The target is an N-acetylmuramoyl-L-alanine amidase from the Terrabacteria group: MIQIETKIMTRNDCYKAGRTMTPRGITIHSTAEPGKGARVWYDLWNRPASEQNGREVCVHAFMDDEVVMQYLPWNHRGWHAGGRDNDDHIGIEICEPAGIEYCGEFDLHLYNPARFQPYFDKVYADAVELCVRLIREFPTIEVDEIVSHDEGWRRGTASAHHDPEHWWHHHGRDMNDFRAAVRKALEEGR

The starting binder is a nanobody, numbered sequentially: QVQLQESGGGLVQPGGSLRLSCAASGSIADFNSLGWYRQDPGKGRELVALIVKSDETKYAGSVKGRFTISRDNAKNTVYLEMSSLKPEDTAVYYCNAVKRVFMREWEKFWGQGTQVTVSS

Predicted complex (target, then binder):
């Protein structure tokens, strides 16, 4: 059973914009900030854009191998996709474990999947469980609309980012596998 | 904003050695990667050598064992020691530096390049 803690970012400009949505999908991101756990992001993002170099960002949840931190109401329009997936997708940021070393945008230095396999296995399973719970709360969410940021980009509904596949593929999992796992869990746990 | 200036290129005979230097106008200590790329006519730039923040290195297979990348954070300089040079190493060599600004936002800097020519 995943642990969901709710701590709404009330100082964030996305929250203050007050726009609601009907969730129809989920976008899976990863942070590209190895070693920053889910709890760290409250203080980093619970500020207006004027206090964070003009950045206009807010996602519904960050998660690591220990906790899901909900930072925006699930039916609030987020600022995470850089495109029209913001209009109806819940955004989830997968935190990256300490020790991943980047040498460029989405470019990993000598990535060793065995080193991070226990972390990956835990966050992958917990993200599947989170998606199942969100679908149960919002039956308007379609499993086929659970996409990565990269898939959103490729279909023209999100900005040009390649997460989380840039590190997940080293673990032999893609978003087709992820959606299949969500579908199976829905069928078995209903 | 960081500016990169390469030096040390030139003409050398096969089997010879050269040392390339890349001087940065600011601190290089916080960069996620510092590297050397080279460009053959008609091709894109290809990685030659890379050193990351942890000081781990990576080399193209064609130069492994012959080239050594290093850095001196106190002098804000990156080096490429090239030995056992071959005609195939003839190229323009570019210094590159990359750092994360925030999450998926990155800054990338390139030097102007220095010519290395290996010929008899």
């Amino acid at each position: 059973m995943i642990q969901i803690e709710t701590k709404i970012m009330t100082r964030n400009d996305c929250y203050k914009a007050g726009r609601t949505m009907t969730p129809r999908g989920i976008t899976i991101h990863s942070t590209a900030e190895p070693g920053k756990g889910a709890r760290v992001w409250y203080d980093l993002w619970n500020r207006p854009a004027s206090e964070q170099n003009g950045r206009e960002v807010c996602v519904h949840a960050f998660m690591d191998d220990e906790v899901v931190m909900q930072y925006l109401p699930w039916n609030h329009r987020g600022w995470h996709a850089g495109g029209r997936d913001n209009d109806d997708h819940i955004g989830i940021e997968i935190c990256e474990p300490a020790g991943i070393e980047y040498c460029g945008e989405f470019d990993l230095h000598l990535y060793n999947p065995a080193r991070f396999q226990p972390y990956f296995d835990k966050v992958y399973a917990d993200a599947v469980e989170l998606c199942v719970r969100l679908i149960r709360e919002f039956p308007t969410i379609e499993v086929d609309e659970i996409v990565s940021h990269d898939e959103g980009w490729r279909r023209g509904t999100a900005s040009a980012h390649h997460d989380p596949e840039h590190w997940w593929h080293h673990h032999g999992r893609d978003m087709n596998d992820f959606r299949a796992a969500v579908r199976k869990a829905l069928e078995e746990g209903r | 904003q960081v500016q990169l200036q390469e030096s040390g290129g030139g003409l050398v005979q096969p089997g010879g050695s050269l040392r390339l230097s890349c001087a940065a106008s600011g601190s290089i200590a916080d960069f996620n990667s510092l590297g050397w790329y080279r460009q053959d006519p008609g091709k894109g730039r290809e990685l030659v050598a890379l050193i990351v923040k942890s000081d781990e290195t990576k080399y193209a297979g064609s130069v492994k064992g012959r080239f050594t990348i290093s850095r001196d954070n106190a002098k804000n300089t990156v080096y490429l020691e090239m030995s056992s040079l071959k005609p195939e190493d003839t190229a323009v060599y570019y210094c590159n530096a990359v750092k994360r600004v925030f999450m998926r936002e990155w800054e990338k800097f390139w030097g102007q390049g220095t010519q290395v020519t290996v010929s008899s």

Every structure and every effect on binding described here is a computational prediction, not a measurement.

Binder N32 in CDR1 grazes target Y102, and binder T57 in CDR2 brushes target H109 and L110. Do N32Q and T57P together raise predicted binding? They don't; they lower it sharply, and the start remains the running best. The variant cannot be placed reliably on the target. Such light contacts explain little, though proline may distort CDR2.

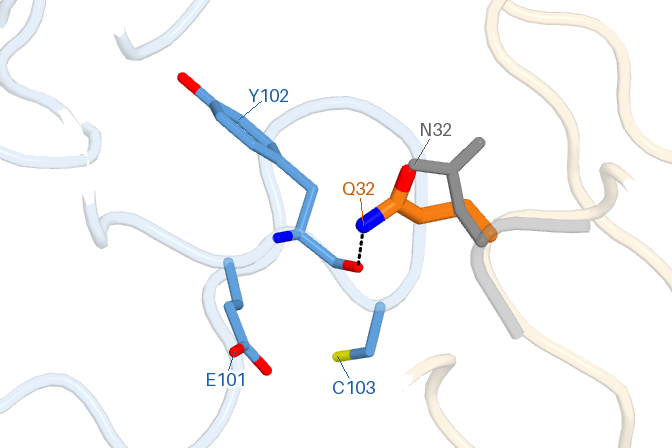
N32Q near target E101, Y102 and C103, with the old side chain gray, the new one orange and target residues blue. The close-ups each come from a single predicted structure, whose polar contacts are dashed; the text counts only contacts that most of the models share.

In CDR3, binder F102 rests against target W45 and R55. Binder R104 forms salt bridges with target E93 and D163 and hydrogen bonds with S30 and H161. What is the expected effect of F102N with R104N? Much weaker binding. No dependable pose emerges, probably because asparagine replaces neither the aromatic surface nor the long, positive side chain.

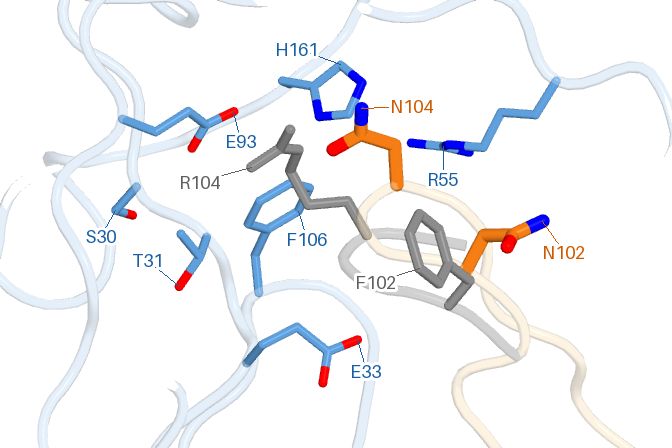
R104N and F102N among target S30, E33, R55, E93 and H161.

Binder S33 hydrogen-bonds to the backbone of target C103, and binder S54 to target E101. Which way does predicted affinity move with S33D and S54R? Steeply downward. The binding arrangement becomes uncertain. Either serine may occupy a spot ill suited to a larger, charged residue.

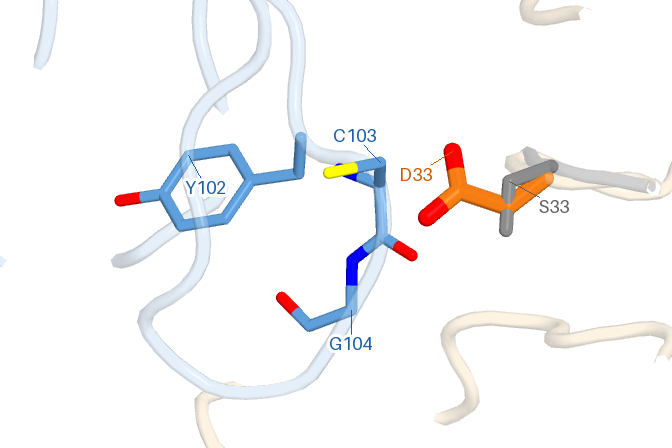
S33D, laid onto the earlier pose, beside target Y102, C103 and G104.

Binder S54 bonds to target E101, while binder E56 just reaches target H109. Do S54F and E56T improve modelled binding? They don't; they lower it. T56 settles against H109, but F54 meets E101 without hydrogen bonds, and binder L50 and V52 each lose a contact. A phenyl ring is probably a poor partner for that carboxylate.

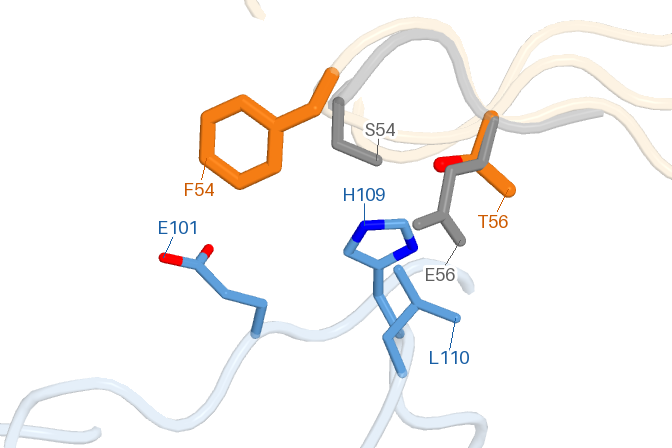
E56T and S54F near target E101, H109 and L110, with the old binder laid onto the new pose.

Binder R100 hydrogen-bonds to the backbone of target A32 and leans on E33. Binder E105 pairs with target R55. What should R100P with E105K do to binding? It is expected to diminish it. Neither new residue keeps a lasting contact, and binder R104 loses its bridge to target D163. Proline cannot donate the hydrogen bond, and lysine presumably repels R55.

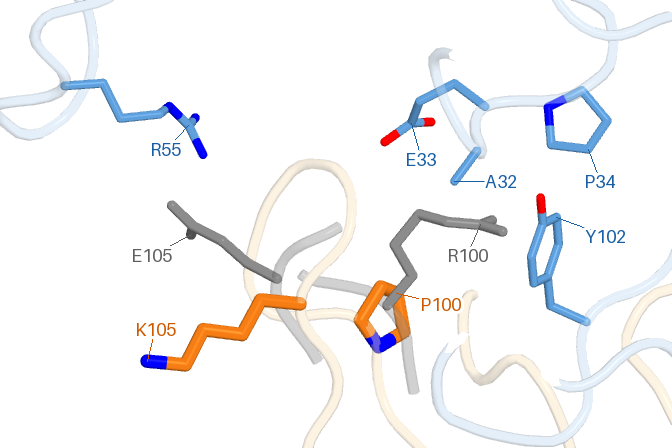
R100P and E105K near target A32, E33 and R55.

Binder N32 and E56 only skim target Y102 and H109, respectively. Where does computed affinity go with N32Q and E56R? Upward, and this variant becomes the running best. Q32 still just grazes Y102, whereas R56 forms a salt bridge with target E101 and hydrogen bonds with H109 and L110. Putting a positive charge near E101 is the likelier source of the gain. Since N32Q is tolerated here, suspicion for the earlier loss falls on T57P.

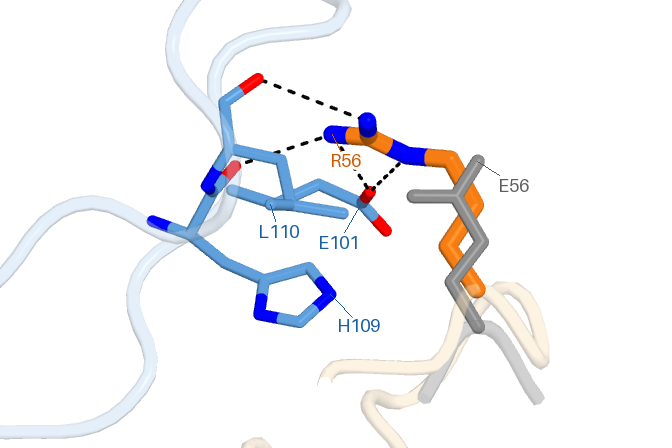
E56R beside target E101, H109 and L110.

Binder M103 nestles among target T31, E33, W41 and W45, and binder W106 covers target Y102, G104 and E105. Do M103I and W106V raise predicted binding? They do, and both join the running best. I103 keeps T31 and the tryptophans and reaches target F62. V106 touches only target E105, while binder R100 gains a hydrogen bond to that residue's backbone. Isoleucine may suit the aromatic pocket, and valine may leave R100 more room.

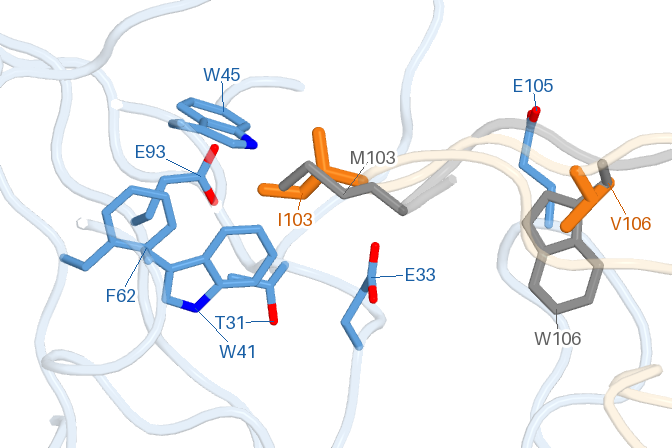
M103I and W106V among target T31, W41, W45, F62 and E105.

Binder S33 sits against target C103, and binder R104 bridges to target E93 and D163. What is the expected effect of S33P with R104Q? Greatly diminished binding. P33 still touches C103, and Q104 hydrogen-bonds to target S30, H161 and D163, but both salt bridges vanish. Neutral hydrogen bonds seem a poor substitute for charge, although the proline may also cost something.

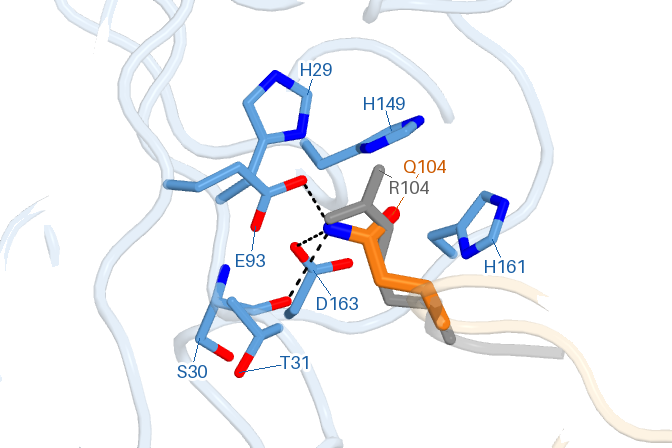
R104Q among target S30, E93, H161 and D163.

Binder R56 pairs with target E101, and binder R104 with target E93 and D163. Which way does modelled affinity move with R56T and R104S? Far downward. T56 hydrogen-bonds to target H109, and S104 touches F106 and H161. The disappearance of all these salt bridges is the probable cause.

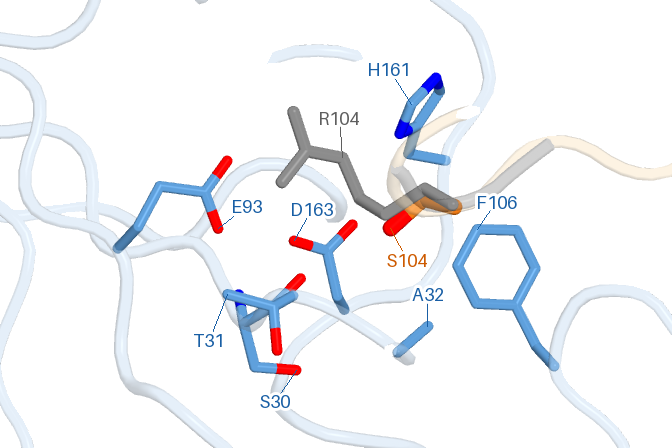
R104S among target S30, E93, F106, H161 and D163.

Binder E105 pairs with target R55, and binder V106 lies against target E105. Do E105D and V106T raise predicted binding? They don't; they lower it. Both contacts survive, but D105 sits close to the like charge of target E105, and binder R100 loses some contact with target A32. Repulsion may be responsible, or the added polarity of threonine.

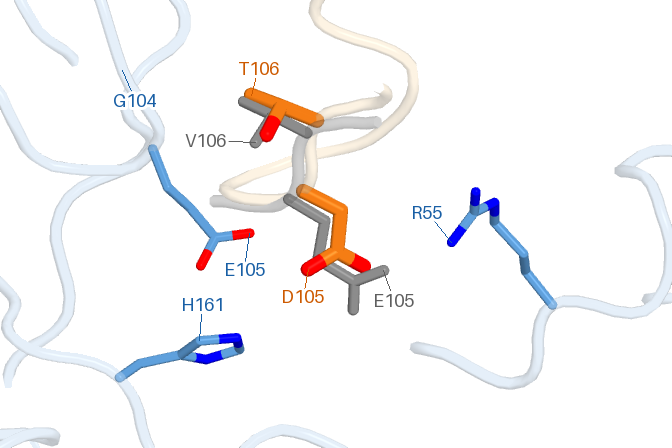
E105D and V106T near target R55, G104 and E105.

Binder R104 engages target S30, E93 and D163, and binder V106 touches only target E105. What should R104K with V106W do to binding? It is expected to have little effect, so the running best stands. K104 retains the S30 hydrogen bond and both salt bridges, suggesting that charge and reach matter most there. W106 covers more of the target, but binder R100 and F102 lose contacts, so gains and losses may cancel.

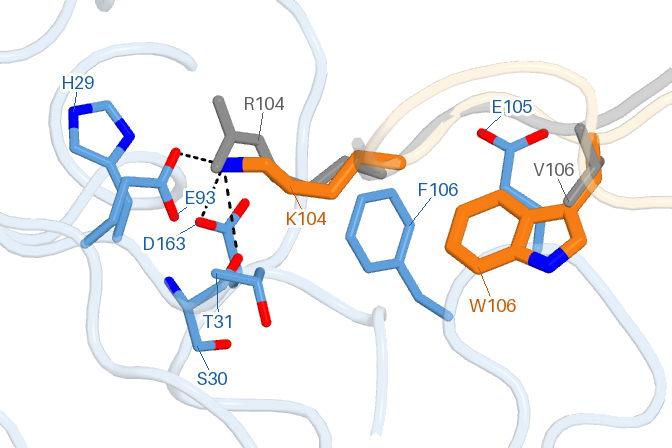
R104K and V106W among target S30, E93, E105, F106 and D163.

Binder R56 engages target E101 and H109, and binder R100 hydrogen-bonds to the backbones of target A32, G104 and E105. Where does computed affinity go with R56M and R100D? Sharply downward. The complex has no trustworthy pose. Methionine cannot form the salt bridge, and aspartate probably clashes with the acidic surroundings, including target E33.

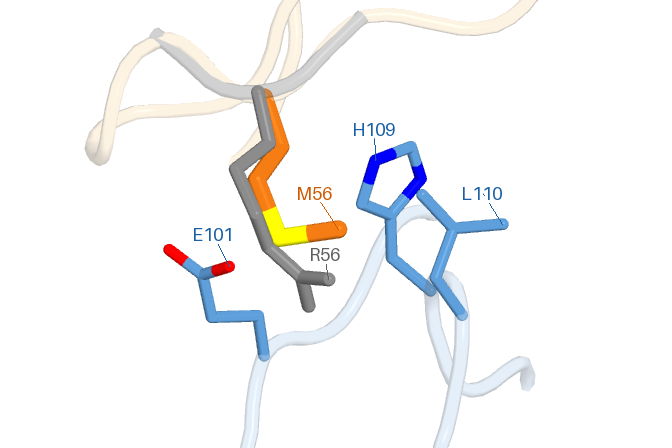
R56M, laid onto the earlier pose, near target E101, H109 and L110.

Binder R100 bonds to the backbones of target A32, G104 and E105, while binder F102 spans target W45, R55 and V57. Do R100K and F102V improve predicted binding? They don't; they lower it greatly. K100 keeps only the A32 bond and touches target E33, and V102 scarcely reaches R55. The lost aromatic surface or the lost hydrogen bonds could account for this.

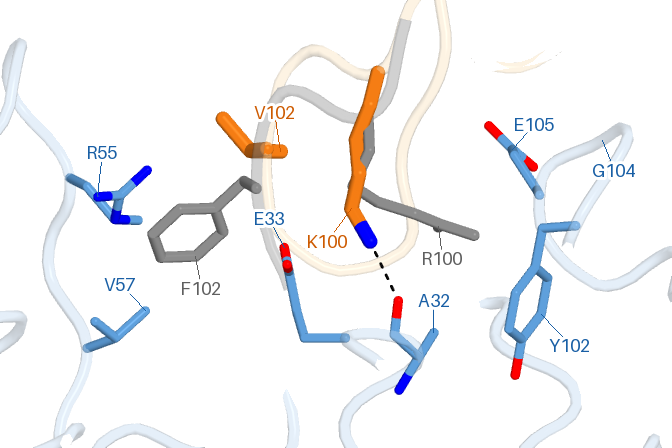
R100K and F102V near target A32, E33, R55 and V57.

Binder S33 touches target C103, and binder V52 lies against target E101 and H109. What is the expected effect of S33R with V52T? Much weaker binding. R33 hydrogen-bonds to the C103 backbone and T52 to E101, but binder L50 loses C103 and binder R56 loses a bond to H109. Arginine may crowd its neighbours, though the contacts hardly explain so large a drop.

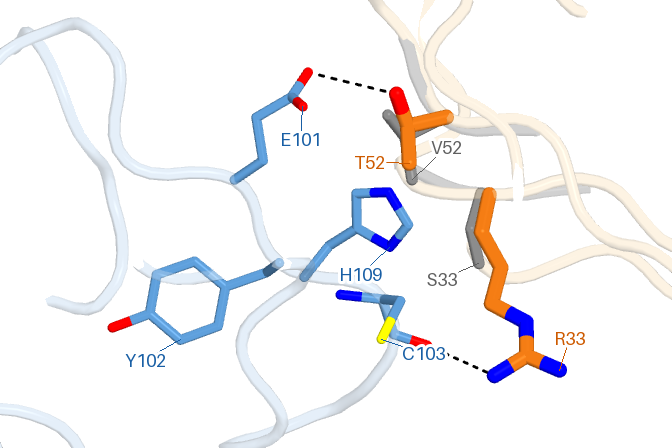
V52T and S33R beside target E101, C103 and H109.

Binder L50 in CDR2 touches target C103, and binder R100 bonds to the backbones of target A32, G104 and E105. Which way does predicted affinity move with L50I and R100K? Upward, giving a new running best. I50 reaches both C103 and target H109, while K100 keeps the A32 bond and forms a salt bridge with target E33. These gains apparently outweigh the contacts given up by binder S54 and I103. Because R100K is tolerated here, F102V is the likelier cause of the loss when those two were paired.

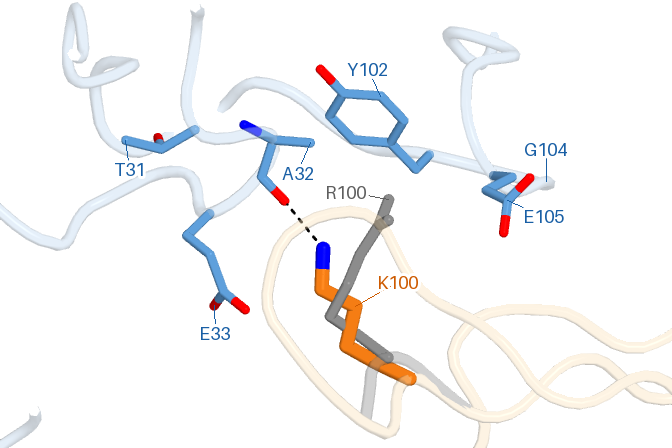
R100K near target A32, E33, G104 and E105.

The best design overall carries N32Q, L50I, E56R, R100K, M103I and W106V. It has a confidently modelled interface and is predicted to bind far better than the start: QVQLQESGGGLVQPGGSLRLSCAASGSIADFQSLGWYRQDPGKGRELVAIIVKSDRTKYAGSVKGRFTISRDNAKNTVYLEMSSLKPEDTAVYYCNAVKKVFIREVEKFWGQGTQVTVSS

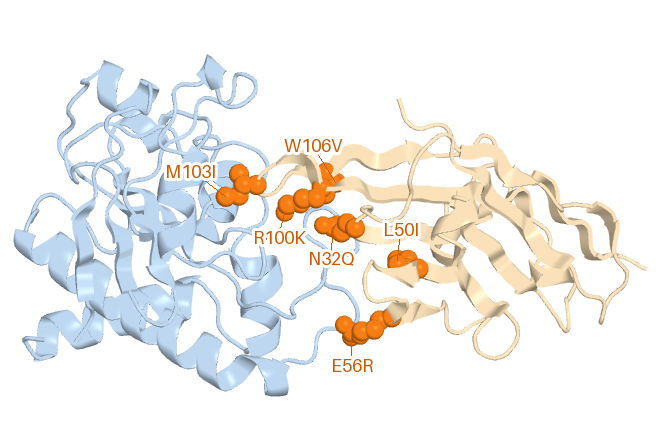
The final complex, with the target pale blue, the binder pale orange and the changed side chains as orange spheres.

For this target, the predictions favor long, positive side chains facing its acidic residues: arginine or possibly lysine at binder 104 for target E93 and D163, arginine at binder 56 for target E101, and lysine or arginine at binder 100 near target A32 and E33. Target R55 calls for the opposite charge, best supplied by glutamate at binder 105.

They also favor an aromatic ring at binder 102 against target W45, R55 and V57, and a hydrophobic residue such as isoleucine at binder 103 against target W41 and W45. Aliphatic residues at binder 50 and 52 suit target C103 and H109, and small serines at binder 33 and 54 supply hydrogen bonds to target C103 and E101. Valine suffices at binder 106.

The predictions argue against neutralizing or reversing the paired charges, shrinking F102, enlarging either serine, or placing proline at binder 33, 57 or 100. Every variant changed two residues at once, so each single-position preference remains an inference.